The target is ribosomal protein L7Ae from Butyrivibrio.

Target sequence: MTKQEQGIYSFLGLCMKAGKVTSGETGTLQNIQSGKAKLVIVSLDASDNTRKEMLNKCKSYNVKVKVFGQKDLLGLSIGKSERSSLAITDQGLAKALIEKLQTIEQNGGETNVKD

Starting binder sequence: DDLEAEAIEEIKDLIDTGIDFLKALVKSFEEDGNSSEDAYKKATAKAILAVVSFLKEEIAAILKEALAQQ

In silico complex, binder last:
């Protein structure tokens, strides 16, 4: 696990302590539909059905979605069991996480300069 | 020596994460635009307490692990 990945899990833990994380499929879907979800994270190892449902709902409700992490580590980061998805309910925290996730996407298989 | 350097580096990374978190929340409060000064101060204090609590727990875990390896 890279230093950047560890930083994202730690940031999620802080978001949870601040009361800005919803976890679990039902709660996440409710917050997508209500507009409270500002970012949804779906784990890489989520089932195909879970991933498709979350991506489709986020698209339908214009909610940003990112694929990141493993469900056991996502759960651990917020002090819970396995979680295939999380919703961040604060816009500032969501923006910061999106930037961190974009950095990982660019570093994951290439240098972090230029397309 | 190496264990001590690794623990210090992990603590630095946690502090940086806490700073990023606070910056992001401050931006969120400023962009809200509807907060009274009192509500802003309370939200900022709550965010600082969350970071302090997080750092205490994580730093303690890092130090406990480092000591257990000696």
């Amino acid at each position: 696990m890279t230093k950047q990945e560890q930083g994202i899990y730690s940031f999620l833990g802080l978001c949870m302590k601040a009361g800005k994380v919803t976890s679990g499929e039902t709660g996440t879907l409710q917050n997508i539909q209500s507009g409270k979800a500002k970012l949804v994270i779906v784990s890489l190892d989520a089932s195909d059905n879970t991933r498709k449902e979350m991506l489709n709902k986020c698209k339908s409700y214009n909610v940003k979605v990112k694929v990141f992490g493993q469900k056991d580590l996502l759960g651990l980061s917020i002090g819970k069991s396995e979680r295939s998805s999380l919703a961040i309910t604060d816009q500032g925290l969501a923006k910061a996480l999106i930037e961190k996730l974009q950095t990982i996407e660019q570093n994951g298989g290439e240098t972090n300069v230029k397309d | 020596d190496d264990l001590e350097a690794e623990a210090i580096e992990e603590i630095k990374d946690l502090i940086d994460t806490g700073i990023d978190f606070l910056k992001a929340l401050v931006k969120s409060f400023e962009e809200d635009g509807n907060s009274s000064e009192d509500a802003y101060k309370k939200a900022t204090a709550k965010a600082i307490l969350a970071v302090v609590s997080f750092l205490k727990e994580e730093i303690a875990a890092i130090l406990k692990e480092a000591l257990a390896q000696q």

All structures and outcomes described here are computed predictions, and none has been tested by experiment.

## Round 1: D1S/L25K/S53A

In the starting binder, Leu25 rests against target Leu93, Ser53 grazes target Lys17, and Asp1 has no lasting contact. With D1S/L25K/S53A, predicted binding is essentially unchanged, so the starting design stays. Lys25 keeps the Leu93 contact and forms a salt bridge with target Asp90, but binder Ser28 loses its hydrogen bond to that aspartate, and binder Ala50 leaves target Lys17. The gain and losses may cancel.

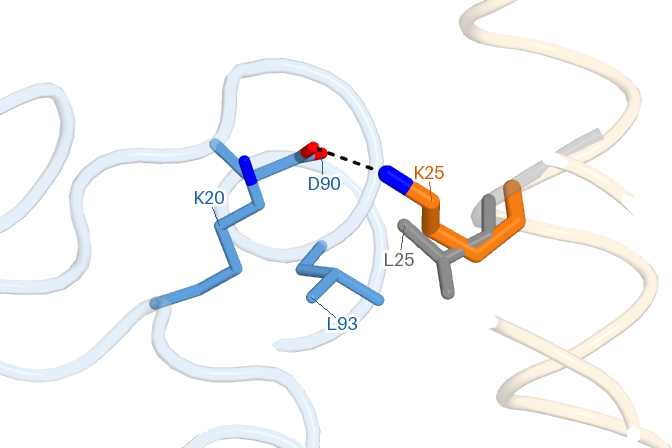
L25K, with the old side chain in gray, the new one in orange, and target Lys20, Asp90 and Leu93 in blue. Here and below, any dashes link polar atoms that lie close in one sampled model; only those that persist from model to model count as bonds in the text.

## Round 2: T17L/A50V/F54W

Thr17, on the binder's first helix, lies against target Ser10 and Phe11. On the second helix, Ala50 meets target Lys17, and Phe54 spans target Ser10, Leu14 and Lys17. T17L/A50V/F54W is predicted to bind more tightly, and all three edits are carried forward.

Leu17 and Val50 keep their predecessors' partners, while Trp54 covers target Leu14 and Lys17. Larger nonpolar side chains probably bury this surface better, including the hydrocarbon stem of the lysine, although no single edit can be credited.

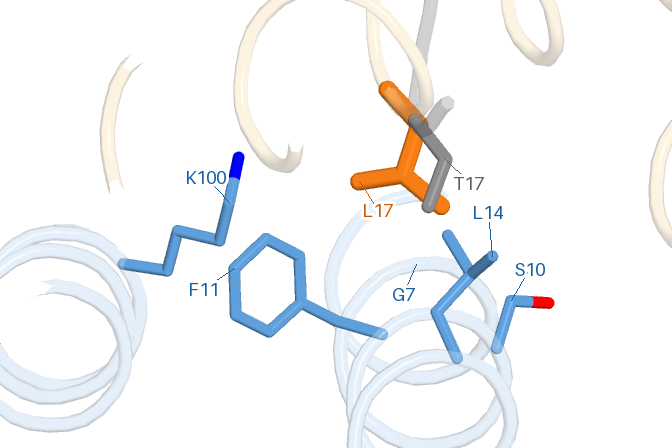
T17L beside target Gly7, Ser10, Phe11 and Leu14.

## Round 3: L17N/A24N/W54V

These edits replace Leu17, which touches target Ser10 and Phe11, Ala24, which touches target Leu93, and Trp54, which covers target Leu14 and Lys17. The variant is predicted to bind much more weakly than the best design so far, and it cannot be placed reliably on the target. Polar amides are costly to bury against nonpolar groups, and valine offers far less surface than tryptophan, so either could contribute.

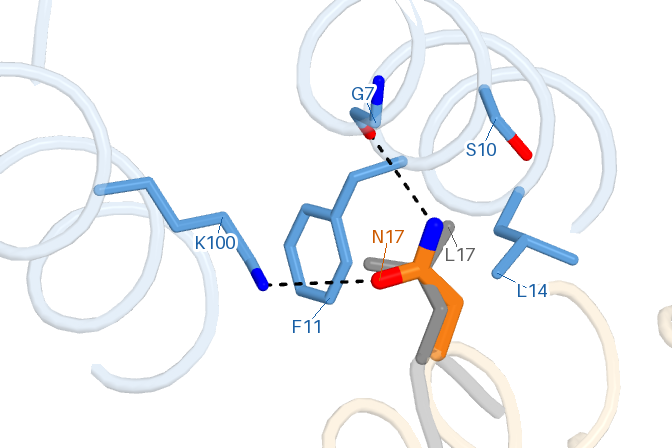
L17N with target Ser10, Phe11 and Leu14.

## Round 4: K12L/L17T/L67K

Binder Leu17, against target Ser10 and Phe11, returns to threonine, while Lys12 and Leu67 have no stable target contacts to lose. This combination is predicted to bind more weakly and is dropped. Thr17 reaches the same two target residues. Since the other edited positions stay out of the interface, the likeliest explanation is that leucine suits the phenylalanine ring better than the shorter, partly polar threonine does.

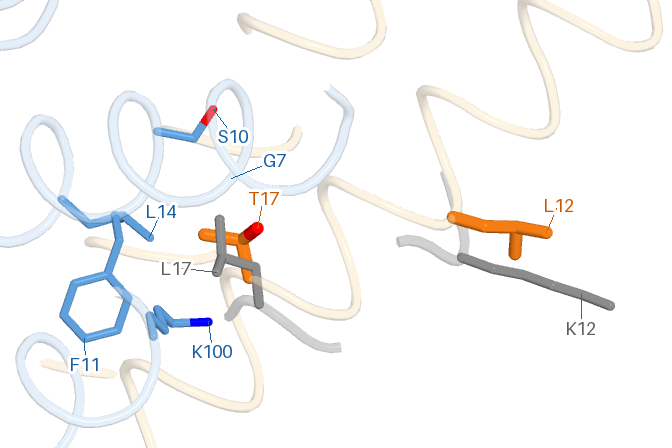
L17T/K12L, shown with target Gly7, Ser10 and Phe11.

## Round 5: F21H/L25F/E31P

Binder Phe21 sits among target Phe11, Leu14, Cys15, Ala18 and Leu93. Binder Leu25 shares Leu93, and Glu31 brushes target Gln91. After F21H/L25F/E31P, predicted binding is far weaker, and no dependable bound arrangement emerges. Histidine brings polarity to a hydrophobic patch and proline can disrupt a helix, but their effects cannot be separated from the added bulk at position 25.

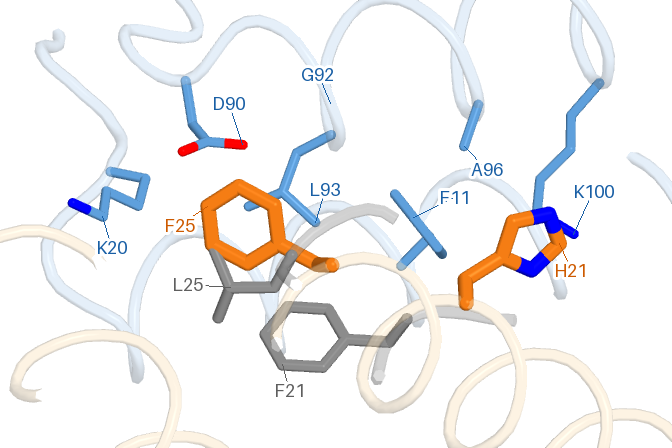
F21H/L25F, overlaid on the earlier design's pose, with target Phe11, Asp90 and Leu93.

## Round 6: F21L/E31G

Leucine replaces binder Phe21 in that hydrophobic patch, and glycine replaces Glu31 near target Gln91. The design is predicted to bind much more weakly, and its position on the target is too uncertain to assign contacts. Leucine may fit the patch less well than a flat ring, and glycine may loosen the first helix.

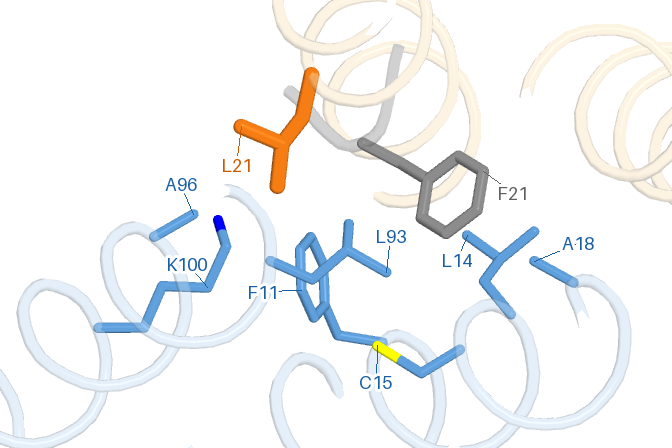
F21L, overlaid on the earlier design's pose, among target Phe11, Leu14, Cys15, Ala18 and Leu93.

## Round 7: E9R/F21A/V51I

Here binder Phe21 is cut back to alanine, alongside edits to Glu9 and Val51, which lightly touch target Lys3 and Leu14, respectively. The result is predicted to bind more weakly. Ala21 only skims target Phe11 and Leu14, Arg9 brings a positive charge near Lys3, and Ile51 remains marginal.

The setback is smaller than in round 6, so side-chain size at position 21 cannot be the whole explanation. New contacts may partly compensate: binder Phe29 meets target Ala18, and binder Asp32 pairs with target Lys20.

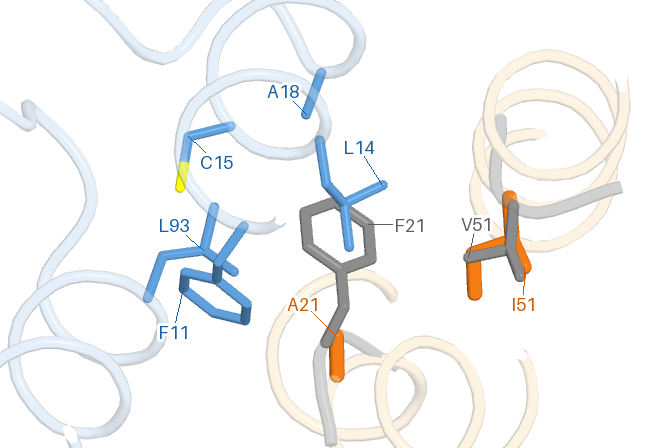
F21A/V51I with target Phe11, Leu14, Ala18 and Leu93.

## Round 8: F21L/K27V/V51L

This set changes binder Phe21 in the hydrophobic patch, Lys27 near the like-charged target Lys95, and Val51 at the edge of target Leu14. Much weaker binding is predicted. Leu21 holds target Leu14 and Leu93 but gives up Phe11, Cys15 and Ala18, while neither Val27 nor Leu51 finds a steady partner. Together with round 6, this suggests that hydrophobicity alone does not replace the shape of phenylalanine.

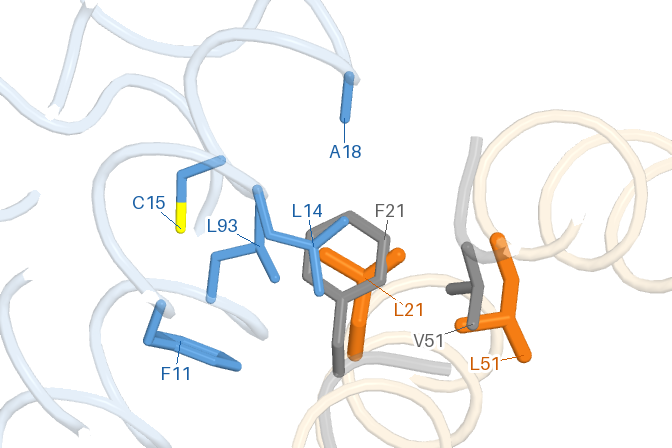
F21L/V51L facing target Phe11, Leu14, Cys15, Ala18 and Leu93.

## Round 9: E6N/L25K/S28T

In the best design so far, still that of round 2, Leu25 touches target Leu93, Ser28 hydrogen-bonds to target Asp90, and Glu6 has no regular partner. E6N/L25K/S28T is predicted to bind more tightly, and all three edits are kept.

Lys25 retains Leu93 and forms a salt bridge with Asp90, despite lying near target Lys20. Thr28 nestles against Asp90 and hydrogen-bonds both to it and to the backbone of target Gly92. The round 1 variant also carried L25K, with no net gain, so the benefit plausibly comes from threonine or from the pair.

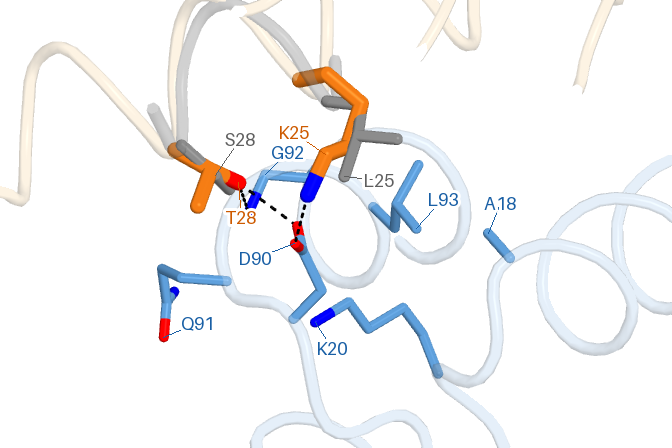
S28T/L25K beside target Lys20, Asp90, Gly92 and Leu93.

## Round 10: K27V/A61K

Binder Lys27 now just reaches target Gly92, and Ala61 makes no sustained contact. With K27V/A61K, the binder is predicted to bind more tightly and becomes the best design so far.

Val27 settles against Gly92, binder Asp20 adds close contact with target Lys100, and Lys61 stays clear of the target. Glycine leaves its backbone accessible, which may suit a compact nonpolar neighbor. The same K27V edit made no such contact in round 8, so its value may depend on the surrounding residues.

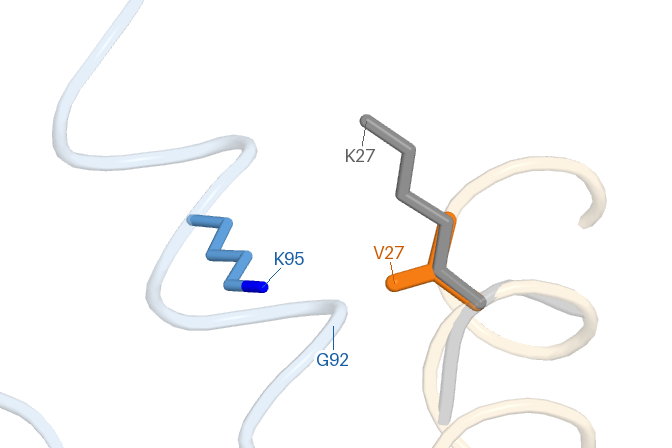
K27V next to target Gly92 and Lys95.

## Round 11: L17Y/W54D/E57A

At this stage binder Leu17 contacts target Gly7 and Phe11, Trp54 lies across target Ser10, Leu14 and Lys17, and Glu57 pairs with that lysine. L17Y/W54D/E57A is predicted to bind far more weakly.

Tyr17 touches Gly7 and Ser10 but not Phe11. Asp54 takes over the salt bridge that Ala57 cannot make, while the tryptophan's packing disappears. A relocated charge pair apparently does not repay the lost nonpolar contact.

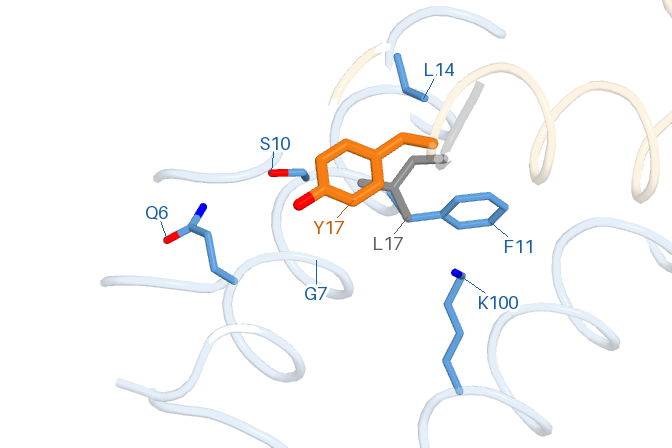
L17Y with target Gly7, Ser10 and Phe11.

## Round 12: G18E/E31T/S53Y

Binder Gly18 and Ser53 make glancing contact with target Leu14 and Lys17, respectively, and Glu31 now forms a salt bridge with target Lys95. Predicted binding weakens sharply with G18E/E31T/S53Y, leaving no trustworthy picture of the complex. Glu18 may crowd a charge against the leucine, and Thr31 cannot form the salt bridge, but the cause is unresolved.

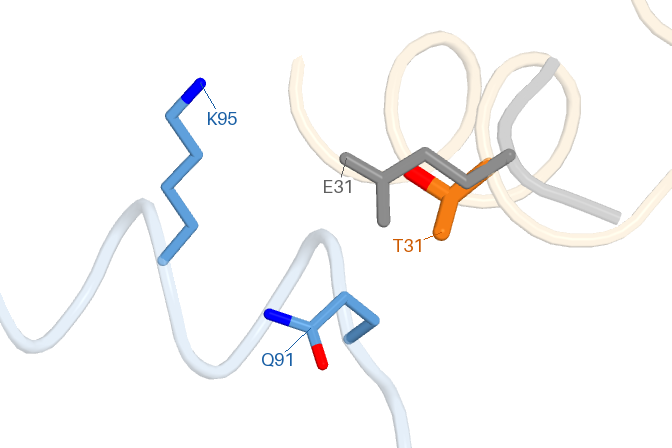
E31T near target Gln91 and Lys95.

## Round 13: F21Y/V27G/S53G

Binder Phe21, amid target Phe11, Leu14, Ala18 and Leu93, gains a hydroxyl. Glycines replace Val27, on target Gly92, and Ser53, near target Lys17. The variant is predicted to bind much more weakly.

Tyr21 loses Phe11, Gly27 loses Gly92, and binder Thr28 lets go of both target Asp90 and Gly92. The hydroxyl may sit poorly in the nonpolar patch, and the glycines may destabilize both helices.

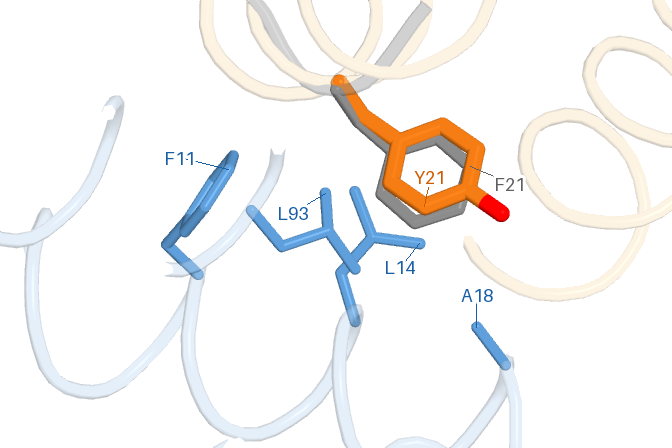
F21Y among target Phe11, Leu14, Ala18 and Leu93.

## Round 14: D13Y/L17V/V50H

Before these edits, binder Asp13 pairs with target Lys3, Leu17 meets target Gly7 and Phe11, and Val50 lies on target Lys17 and Ala18. The edited design is expected to bind far more weakly.

Tyr13 touches Gly7 and hydrogen-bonds to the Lys3 backbone, but that lysine loses its salt bridges to binder positions 9 and 13. Val17 contacts target Ser10 and Phe11, His50 keeps only Ala18, and binder Phe21 parts from Phe11. The lost charge pairs and ring contact probably outweigh the additions.

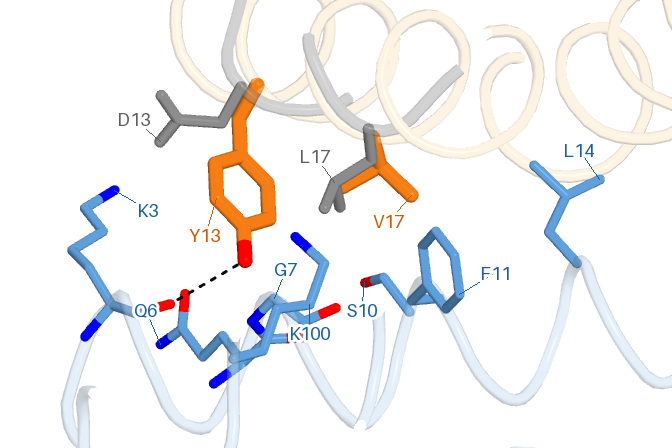
L17V/D13Y with target Lys3, Gly7, Ser10 and Phe11.

## Round 15: D13S/L17F/E31Q

Binder Asp13 and Glu31, the partners of target Lys3 and Lys95, become neutral, while Leu17, on target Gly7 and Phe11, becomes aromatic. The prediction is for much weaker binding.

Ser13 hardly reaches Lys3, and Gln31 lies against target Gln91. Phe17 covers target Gly7, Ser10 and Phe11, yet binder Phe21 loses Phe11 and Trp54 loses target Lys17. The new ring may compete with Phe21, although the missing salt bridges could matter as much.

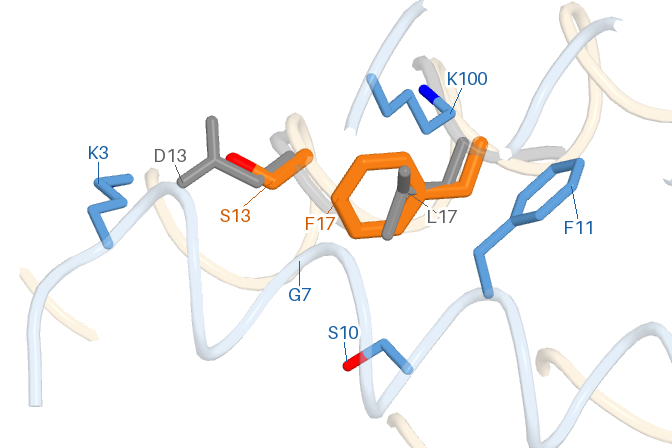
L17F/D13S beside target Lys3, Gly7, Ser10 and Phe11.

## Round 16: A24R/K25F/E57R

Binder Ala24 fits against target Gly92 and Leu93, Lys25 engages target Asp90 and Leu93, and Glu57 pairs with target Lys17. A24R/K25F/E57R is predicted to bind much more weakly.

Arg24 reaches target Ala96 and forms a salt bridge with target Glu99, but binder Val27 leaves Gly92. Phe25 contacts target Lys20 and Leu93 without pairing with Asp90, and Arg57 faces Lys17 with a like charge. The new contacts seem insufficient to offset the disturbed fit and charge pairing.

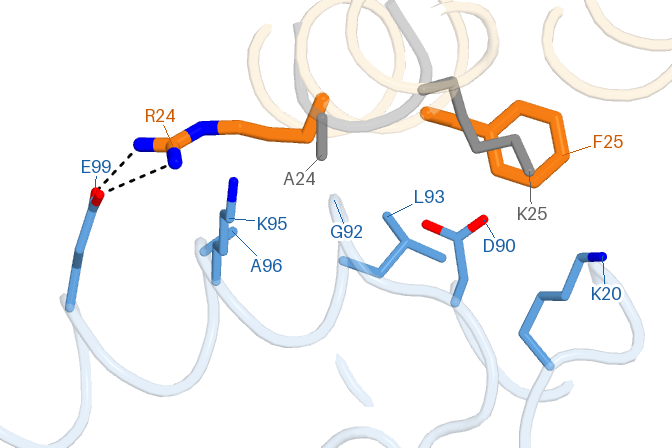
A24R/K25F with target Lys20, Asp90, Leu93, Ala96 and Glu99.

## Round 17: F21N/E31K/V50I

These edits replace binder Phe21 in the hydrophobic patch, Glu31 opposite target Lys95, and Val50 on target Lys17 and Ala18. Binding is predicted to be far weaker, with no reliable placement of the binder. A polar amide in the patch and a reversed charge beside Lys95 are likelier causes than the modest enlargement at position 50, though none is tested alone.

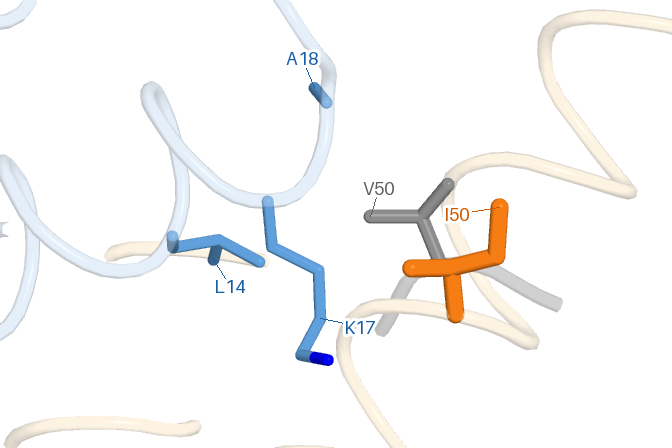
V50I, overlaid on the earlier design's pose, with target Leu14, Lys17 and Ala18.

## The final design and what the target favors

The best design overall comes from round 10. It carries E6N/T17L/L25K/K27V/S28T/A50V/F54W/A61K and is predicted to bind much more tightly than the starting binder, with a confidently modelled interface.

Final binder sequence: DDLEANAIEEIKDLIDLGIDFLKAKVVTFEEDGNSSEDAYKKATAKAILVVVSWLKEEIAKILKEALAQQ

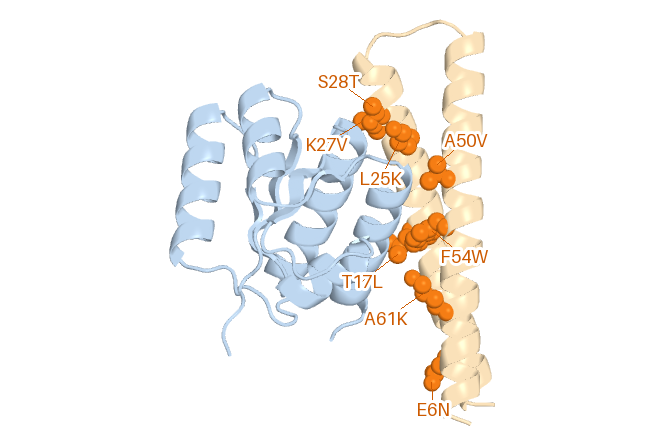
The final complex, with the target in pale blue, the binder in pale orange, and side chains that differ from the start as orange spheres.

The predictions favor a nonpolar center built on binder Phe21, which contacts target Phe11, Leu14, Ala18 and Leu93. Around it they favor leucine at binder position 17 against target Phe11, with Val50 and Trp54 along target Lys17. Compact Ala24 and Val27 suit the close approach to target Gly92, while Lys25 and Thr28 supply a salt bridge and hydrogen bonds around target Asp90.

At the rim, the favored binder sets acidic side chains against the target's lysines: Glu9 and Asp13 against Lys3, Asp20 against Lys100, Glu31 against Lys95, and Glu57 against Lys17.

Because the edits come in groups, the warnings about single positions are inferences. Still, the predictions argue against replacing binder Phe21, placing polar or aromatic residues at position 17, shrinking Trp54, enlarging Ala24, neutralizing or reversing the acidic rim, and introducing glycine or proline into the helices.